# Substitutions in a minibinder against a flea replication factor A protein 3

The target is a putative replication factor A protein 3 from Pulicidae, a family of fleas.

Target sequence: MTVKKANGAYMRTCNGMVSLTGLVNNVDSSGRYLNIETTDKINVKVVLNEPLSEALHGWVEIVGQPMGKDTINCSQYVIIQAEKDAEEFDVKAYNYLVHLLNNAHDAFLFEP

The site combines a largely hydrophobic helical surface near the target's C terminus, the loops on either side of it, and neighbouring strands. The starting binder is a helical miniprotein of 85 residues with an arginine-rich tail.

Starting binder: SESLRVFREMFKEFGAPSPDERVAAIVKIVAKVLERVYGVKLSPAQRRKLEEERSKSPEAAVEAVISFFEEAAEEFRRRRRRRAR

Here is the predicted structure of the unmutated complex.
């Protein structure tokens, strides 16, 4: 299964499974929805298959299927950086990487 | 196109107008994300493979470094699995 690395903008145009990285804002009271802010500042609701029993903080990678414009159905998640390392997450380089991964064929086209 | 505008901005930031310089900038970006997000560096073998592919074309080099990135990302997820069931 091919999983494409995405940000919030790319997720809106993607038809398949994505890997989405964002900073956790909160978990709703049911524990079934995780709210994150992506590297490109889009708020995304993450639908979890299993309610969280503990607080979740910091940067996370969500692997899942986009649902609608700003919702993702989570298959799995991975904690990328603890809260102490949050300032060293290079969102700019990450967004350039996402662009590269999804537009590699354009990298060597020269504008007139 | 928006895609070309983003690449122009990226390559301007890295001072990389030529195809060879663009490959170098792309490798630098990928290596930076690998290190800062996944804690891994491109190996000497991977760097030798990148140079081999680069001699074929800039596109081949980029395809190779993307492949190395995807492999590292998958390995990281495998080792640190946190799953919604």
């Amino acid at each position: 299964m091919t999983v494409k690395k995405a940000n919030g903008a790319y997720m809106r145009t993607c038809n398949g499974m994505v890997s989405l990285t964002g900073l956790v804002n909160n978990v709703d009271s049911s524990g079934r929805y995780l709210n994150i802010e992506t590297t490109d500042k889009i708020n995304v609701k993450v639908v979890l298959n299993e309610p969280l029993s503990e607080a979740l903080h910091g940067w996370v990678e969500i692997v899942g299927q986009p649902m609608g414009k700003d919702t993702i159905n989570c298959s799995q998640y991975v904690i990328i950086q603890a809260e102490k390392d949050a300032e060293e997450f290079d969102v700019k380089a990450y967004n350039y990487l996402v662009h590269l991964l999804n537009n590699a064929h354009d990298a060597f086209l020269f504008e007139p | 196109s928006e895609s070309l505008r983003v690449f122009r901005e990226m390559f301007k930031e890295f001072g990389a107008p030529s195809p060879d310089e663009r490959v170098a900038a792309i490798v630098k970006i990928v290596a930076k994300v690998l290190e800062r997000v996944y804690g891994v560096k491109l190996s000497p073998a991977q760097r030798r493979k990148l140079e081999e592919e680069r001699s074929k074309s800039p596109e081949a080099a980029v395809e190779a470094v993307i492949s190395f990135f995807e492999e590292a990302a998958e390995e990281f997820r495998r080792r640190r699995r946190r799953r919604a069931r």

Structures and outcomes alike are computed: a prediction of the interface, rather than a measurement, settles each comparison. Each design is made from the parent, the best binder so far, and compared with it. Substitutions are always in the binder, and target residues are marked as such.

## Design 1: Arg22Phe, Val27Ile, Val62Pro, Ile66Val

With Arg22Phe, Val27Ile, Val62Pro and Ile66Val, the modelled interaction gets far weaker. In the parent's helix 2, Arg22 hydrogen-bonds to the backbone of target Ala107 and lies against target Phe108 and Phe110, while Val27 has no steady target contact. In helix 4, Val62 meets target Phe108, and Ile66 meets target Leu100 and Leu101.

The variant cannot be placed reliably on the target, so its contacts are unknown. Proline may disrupt helix 4, but its effect cannot be separated from the others. The starting binder remains the parent.

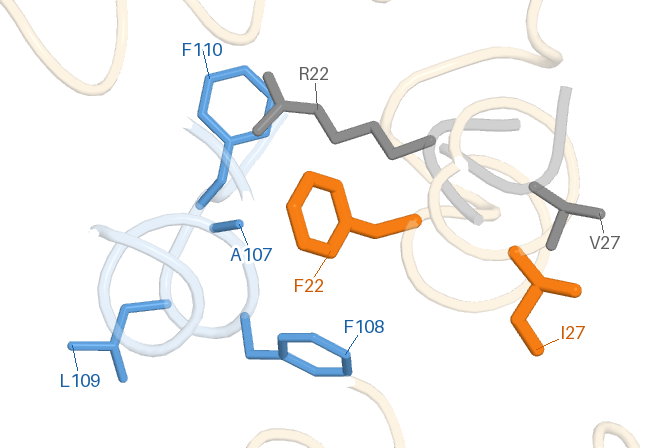
Arg22Phe and Val27Ile with target Ala107 through Phe110, showing old side chains in gray, new ones in orange and target residues in blue. Dashes in these pictures mark polar contacts in a single prediction; the description keeps to bonds found in a majority of the models.

## Design 2: Met10Ile

The Met10Ile variant is predicted to bind more tightly. Both side chains rest against target Tyr96 from helix 1, so the contact itself does not explain the gain. The shorter, less flexible isoleucine may seat the helix better: nearby, binder Ser3 gains packing against target Asp106, and binder Glu13 against target Tyr96. Ile10 is carried forward.

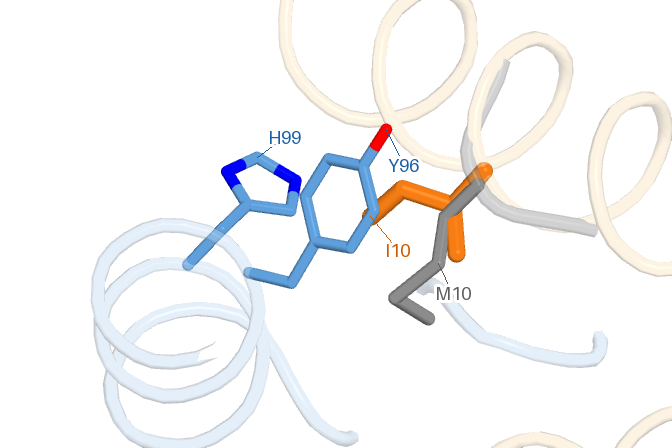
Met10Ile beside target Tyr96 and His99.

## Design 3: Arg81Gly, Arg82Lys, Ala84Leu

Together, Arg81Gly, Arg82Lys and Ala84Leu strengthen the modelled interaction. All lie in the tail, where position 81 gives up a hydrogen bond to target Gln76 while positions 82 and 84, previously without steady partners, take hold. Lys82 forms a salt bridge with target Glu54 and a backbone-to-backbone hydrogen bond with target Tyr77. Leu84 settles against target Leu48, Glu50, Cys74 and Tyr77, and its backbone pairs with that of target Ser75.

Glycine's flexibility may let the tail align with the target strand while leucine supplies a hydrophobic anchor, though no substitution is tested alone. All three pass into the new parent.

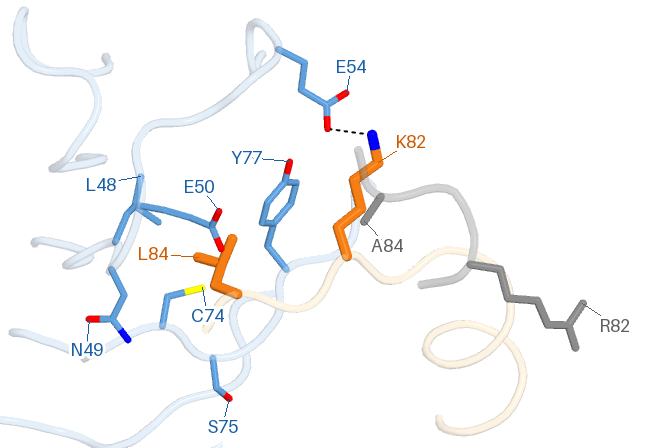
Ala84Leu and Arg82Lys near target Leu48, Glu54, Ser75 and Tyr77, with the old binder laid onto the new pose.

## Design 4: Val37Gln, Val62Ala, Phe69Asp, Arg80Lys

Combining Val37Gln, Val62Ala, Phe69Asp and Arg80Lys gives tighter predicted binding. In helix 2, Gln37 keeps valine's contacts with target Ile80 and Phe89, reaches target Tyr94 and hydrogen-bonds to target Thr21. In helix 4, the parent's Phe69 lies against target Lys5, Leu97 and Leu101. Asp69 keeps the contact with target Leu97 and forms a salt bridge with the lysine.

Ala62 still meets target Phe108, and Lys80, like the arginine it replaces, only grazes the target. The new polar pairings are a plausible source of the gain, but the credit belongs to the group. All four are kept.

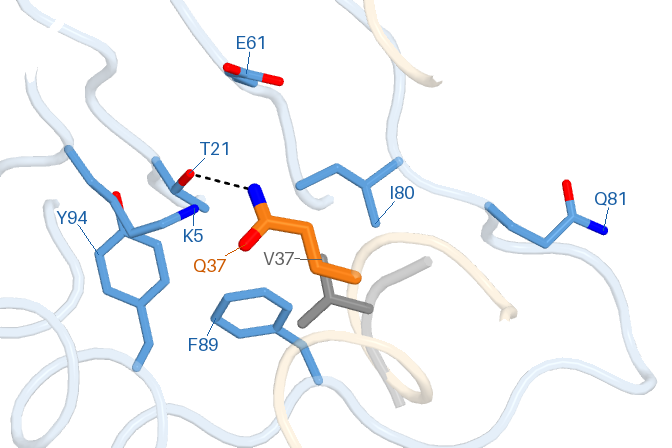
Val37Gln among target Thr21, Ile80, Phe89 and Tyr94.

## Design 5: Arg22Val, Phe76Leu, Leu84His

A binder carrying Arg22Val, Phe76Leu and Leu84His is predicted to bind much more weakly. Val22 still touches target Phe108 but cannot make arginine's hydrogen bonds to the backbone of target Ala107 and Leu109. In helix 4, Leu76 retains target Val78 and loses target Ile80. His84 preserves the tail's backbone pairing without leucine's side-chain packing. Losses in these separate regions probably add up, and the parent stands.

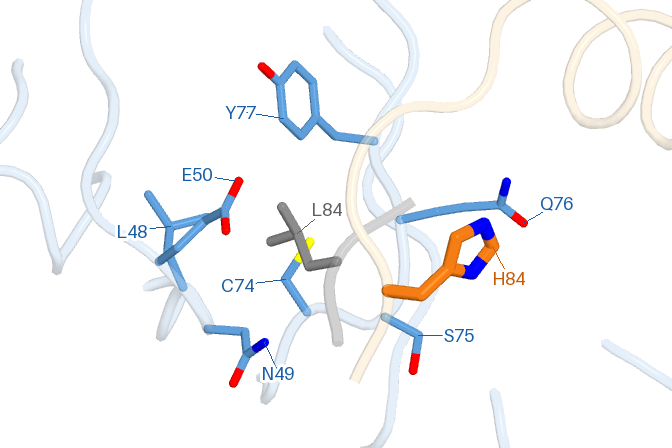
Leu84His with target Leu48, Glu50, Cys74 and Ser75.

## Design 6: Pro58Ile

Pro58Ile weakens the modelled interaction. Proline, in helix 4, touches target Phe108, and isoleucine extends that contact to target His105 and Leu109. Farther along the helix, however, binder Glu59 loses target Phe108 and binder Ile66 loses target Leu100. The bulkier residue may shift the helix, gaining local contact at its neighbours' expense. Pro58 stays.

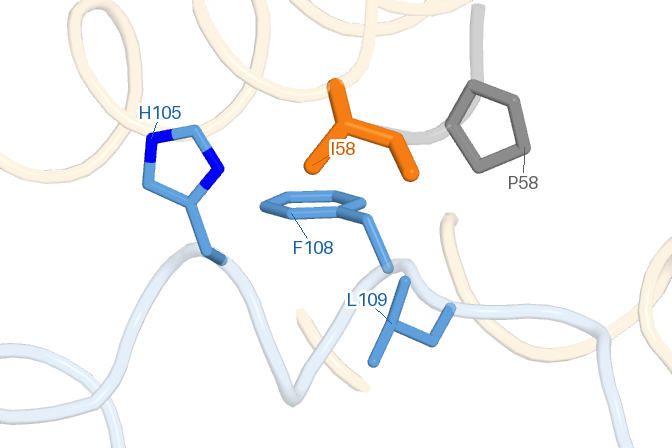
Pro58Ile near target His105, Phe108 and Leu109, with the old binder superimposed on the new pose.

## Design 7: Val6Ser, Phe7Tyr, Arg22Met, Val33Met

After Val6Ser, Phe7Tyr, Arg22Met and Val33Met, predicted binding is far weaker. The parent's Phe7, in helix 1, nestles among target His99, Leu100, Asn103, Asp106 and Ala107. Tyrosine keeps only the last of these, perhaps because its hydroxyl fits poorly there. Ser6 loses valine's contact with target His99, and Met22 lacks arginine's hydrogen bonds. In helix 2, Met33 trades target Leu97 for target Phe89 and Tyr94. No single cause is isolated, and none of the four is kept.

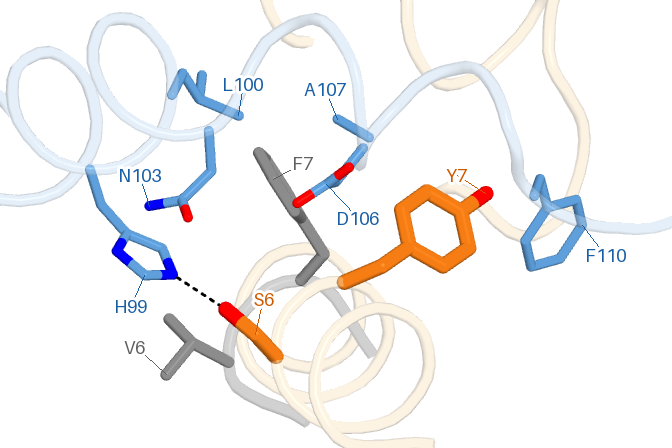
Phe7Tyr and Val6Ser with target His99, Leu100, Asn103 and Ala107.

## Design 8: Phe11Val, Lys32Tyr, Asp69Gln, Leu84Arg

Phe11Val, Lys32Tyr, Asp69Gln and Leu84Arg make the modelled interaction much weaker. In helix 1, the smaller Val11 no longer reaches target Ala107. Tyr32, in helix 2, stays beside target Asp90, and Gln69 beside target Lys5, but these neutral residues cannot maintain the salt bridges. Arg84 merely brushes target Glu50 and gives up leucine's packing. Lost charge pairing and lost hydrophobic contact may both contribute. The parent is unchanged.

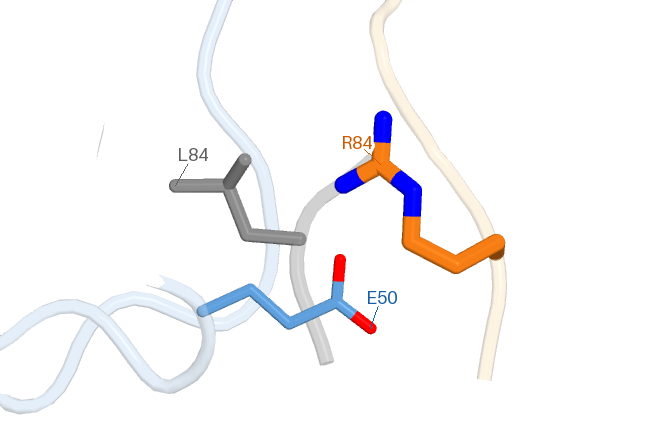
Leu84Arg beside target Glu50, with the old binder overlaid on the new pose.

## Design 9: Arg8Pro

With Arg8Pro, the binder is expected to bind more weakly. Arginine forms a salt bridge with target Glu111, whereas proline finds no lasting partner. Proline also lacks the backbone hydrogen used in helical hydrogen bonding and may distort helix 1, which would fit the contacts lost by binder Ser3, Leu4 and Phe11. Arg8 is retained.

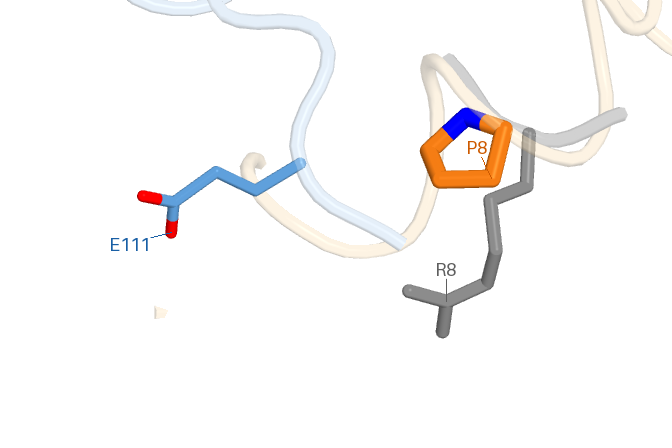
Arg8Pro and target Glu111.

## Design 10: Glu13Asp, Arg22Phe, Ile26Leu, Gln37Met

The combination of Glu13Asp, Arg22Phe, Ile26Leu and Gln37Met weakens predicted binding. Asp13 loses both the salt bridge to target Lys92 and the hydrogen bond to target Tyr96. Since the charge is unchanged, the shorter reach is the likely reason. Phe22 finds hydrophobic contacts with target Leu100, Ala104 and Phe108 but forfeits arginine's hydrogen bonds. Leu26, in helix 2, loses target Phe108, and Met37 keeps glutamine's packing without its bond to target Thr21. Packing apparently does not make up for these combined losses, and the set is dropped.

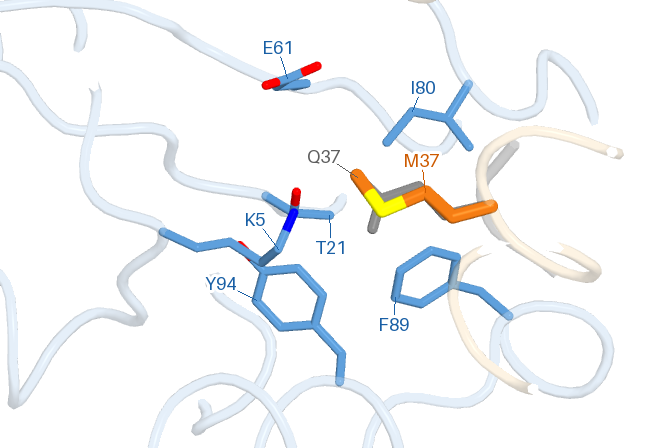
Gln37Met among target Thr21, Ile80, Phe89 and Tyr94.

## Design 11: Ile26Leu, Lys32Arg, Val33Gln

When Ile26Leu, Lys32Arg and Val33Gln are introduced, the modelled interaction gets weaker. Arg32 keeps the salt bridge to target Asp90 and adds one to target Glu87. Meanwhile, Leu26 again loses target Phe108, and Gln33 keeps target Leu97 but loses target Ala93. Poorer hydrophobic fit along helix 2 may outweigh the added charge pair, although the effects are not separated. The parent stays as it is.

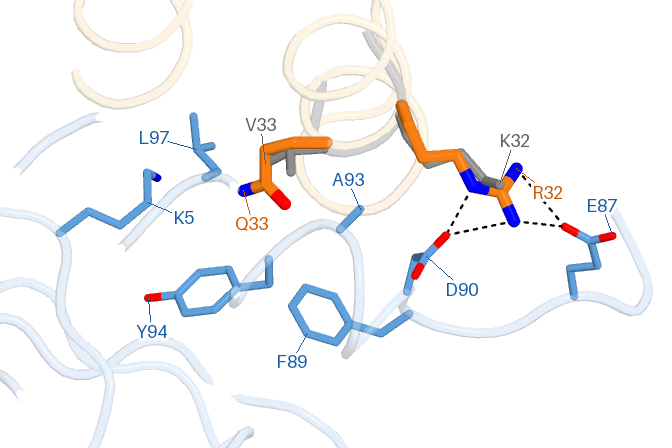
Lys32Arg and Val33Gln with target Glu87, Asp90, Ala93 and Leu97.

## Design 12: Phe7Glu

Phe7Glu makes predicted binding far weaker. Of the target residues surrounding the phenyl ring, only Ala107 remains in contact with glutamate, and binder Ser3 and Leu4 lose contacts too. A carboxylate is probably ill suited to a site lined by target Leu100 and the negatively charged target Asp106. This single substitution shows that position 7 matters in its own right, and Phe7 stays.

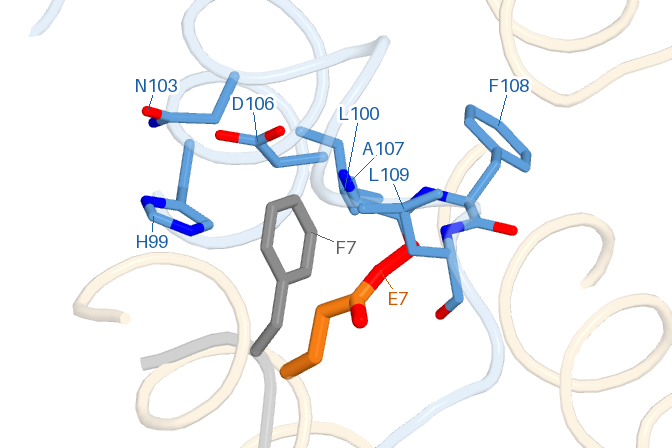
Phe7Glu with target His99, Leu100, Asn103, Asp106 and Ala107.

## Design 13: Ile10Val, Glu13Lys, Ala62Gly, Asp69Arg

Ile10Val, Glu13Lys, Ala62Gly and Asp69Arg yield a much weaker modelled interaction. Salt bridges give way to like-charge encounters, with Lys13 near target Lys92 and Arg69 near target Lys5. Val10 still meets target Tyr96, while Gly62 scarcely reaches target Phe108. Repulsion is a likely contributor, though glycine may also loosen helix 4. None is carried forward.

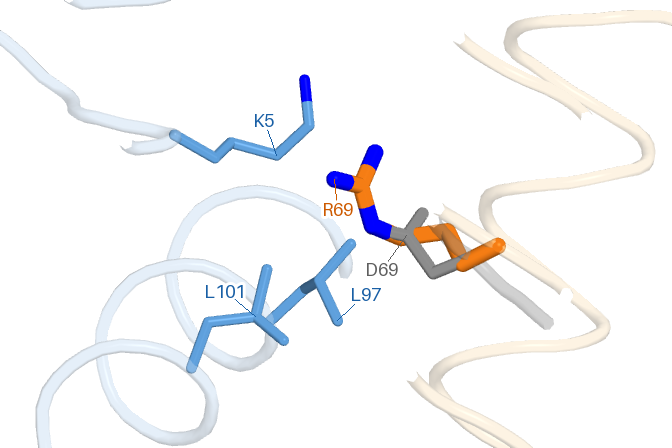
Asp69Arg beside target Lys5, Leu97 and Leu101.

## Design 14: Phe7Gln

The Phe7Gln variant is predicted to bind far more weakly. Glutamine hydrogen-bonds to the backbone of target Asp106 and touches target Ala107, but loses the ring's packing against target His99, Leu100 and Asn103. Because glutamine is neutral, the problem it shares with glutamate is probably the missing hydrophobic ring. The parent keeps Phe7.

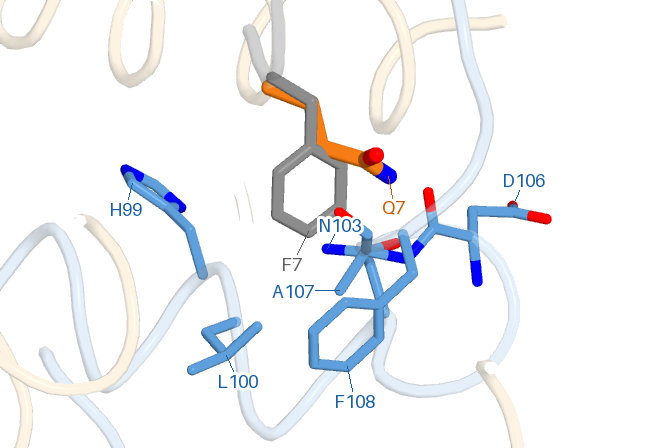
Phe7Gln with target His99, Leu100, Asn103, Asp106 and Ala107.

## Design 15: Phe7Gln, Ala62Arg, Arg83Glu

With Phe7Gln, Ala62Arg and Arg83Glu together, the modelled interaction gets much weaker. Gln7 hydrogen-bonds to the backbone of target Asp106 and Ala107, and Arg62 adds a bond to the backbone of target Leu101. Glu83 touches target Gln76 as arginine does. Yet binder Arg22 and Val23 lose target Phe108, and the ring at position 7 is still absent. Phe7Gln is very costly alone, and its companions do not rescue it, so the parent stands.

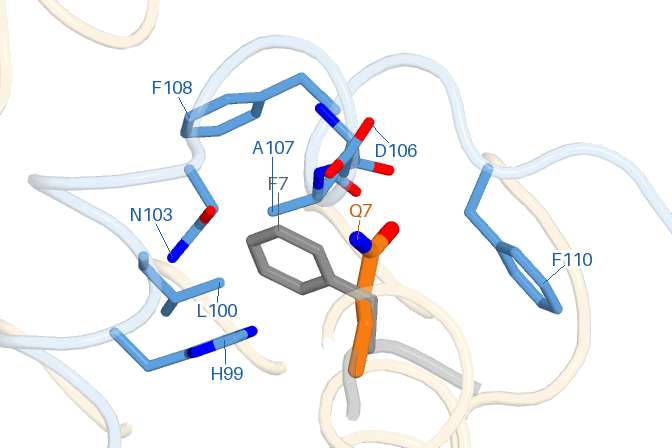
Phe7Gln with target Leu100, Asp106, Ala107, Phe108 and Phe110.

## Design 16: Tyr38Asp

Tyr38Asp leads to weaker predicted binding. Tyrosine hydrogen-bonds from helix 2 to target Lys5. Aspartate has a complementary charge but makes no steady contact, presumably because it is too short. Neighbouring binder Gln37 also loses its hold on target Thr21 and Tyr94. Tyr38 is retained.

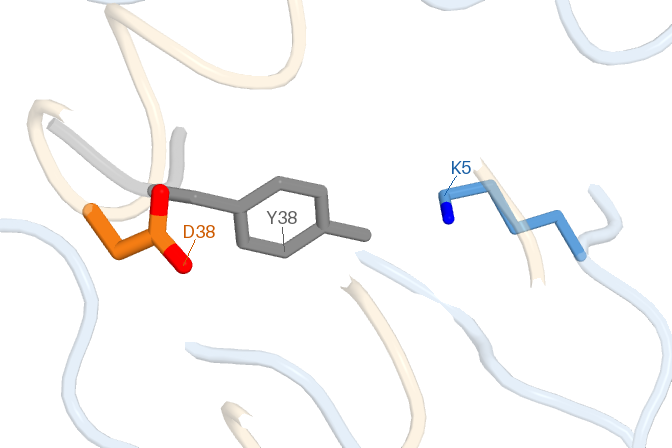
Tyr38Asp and target Lys5.

## Design 17: Pro19Leu

Pro19Leu leaves the modelled interaction about the same. From helix 2, proline touches target Phe110, whereas leucine touches target Phe108. Exchanging one aromatic partner for another seems to be an even trade, and the parent keeps Pro19.

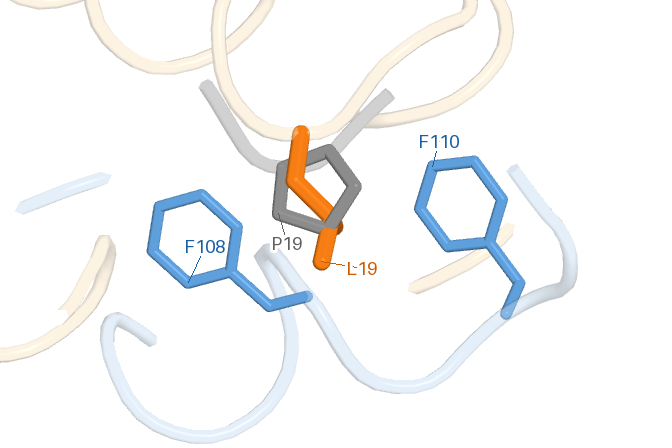
Pro19Leu beside target Phe108 and Phe110.

## The final binder and what the target favors

The best binder overall is design 4, which is predicted to bind far more tightly than the starting one. It carries Met10Ile, Val37Gln, Val62Ala, Phe69Asp, Arg80Lys, Arg81Gly, Arg82Lys and Ala84Leu.

Final binder: SESLRVFREIFKEFGAPSPDERVAAIVKIVAKVLERQYGVKLSPAQRRKLEEERSKSPEAAAEAVISFDEEAAEEFRRRKGKRLR

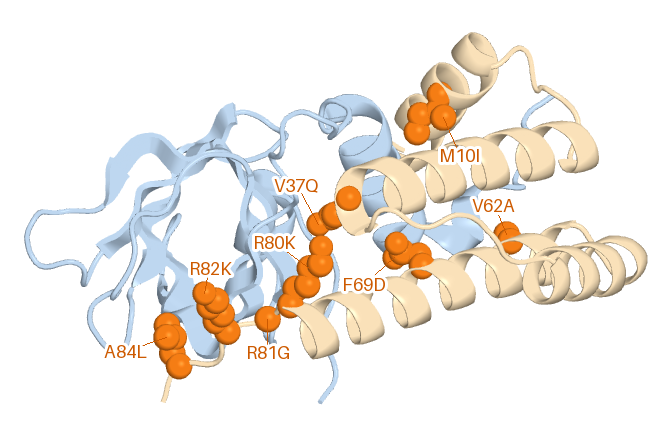
The final complex, with the target in pale blue, the binder in pale orange and side chains that differ from the start as orange spheres.

The predictions favor a hydrophobic face against the target's C-terminal helical surface and loop. The clearest preference is for binder Phe7, where either polar replacement alone is very costly. Binder Ile10, Ile26, Ile29, Val33 and Ile66 cover target Tyr96, Leu97, Leu100 and Leu101, while compact binder Pro58 and Ala62 sit against target Phe108.

Around this face, the predictions favor polar side chains with suitable charge and reach. On the binder, these are Glu13 for target Lys92, Arg22 for the target loop's backbone, Lys32 for target Asp90, Gln37 for target Thr21, and Tyr38 and Asp69 for target Lys5. They also favor a tail that pairs with the target strand, with lysine at 82 and leucine at 84. Most of these preferences come from grouped substitutions and are less certain individually.

The modelled results argue against proline at position 8, a bulky isoleucine at 58, positive charges facing target Lys5 or Lys92, and shortening side chains that must reach a polar partner. They also caution against gaining a hydrogen bond or salt bridge at the expense of packing at binder positions 7, 26 and 33.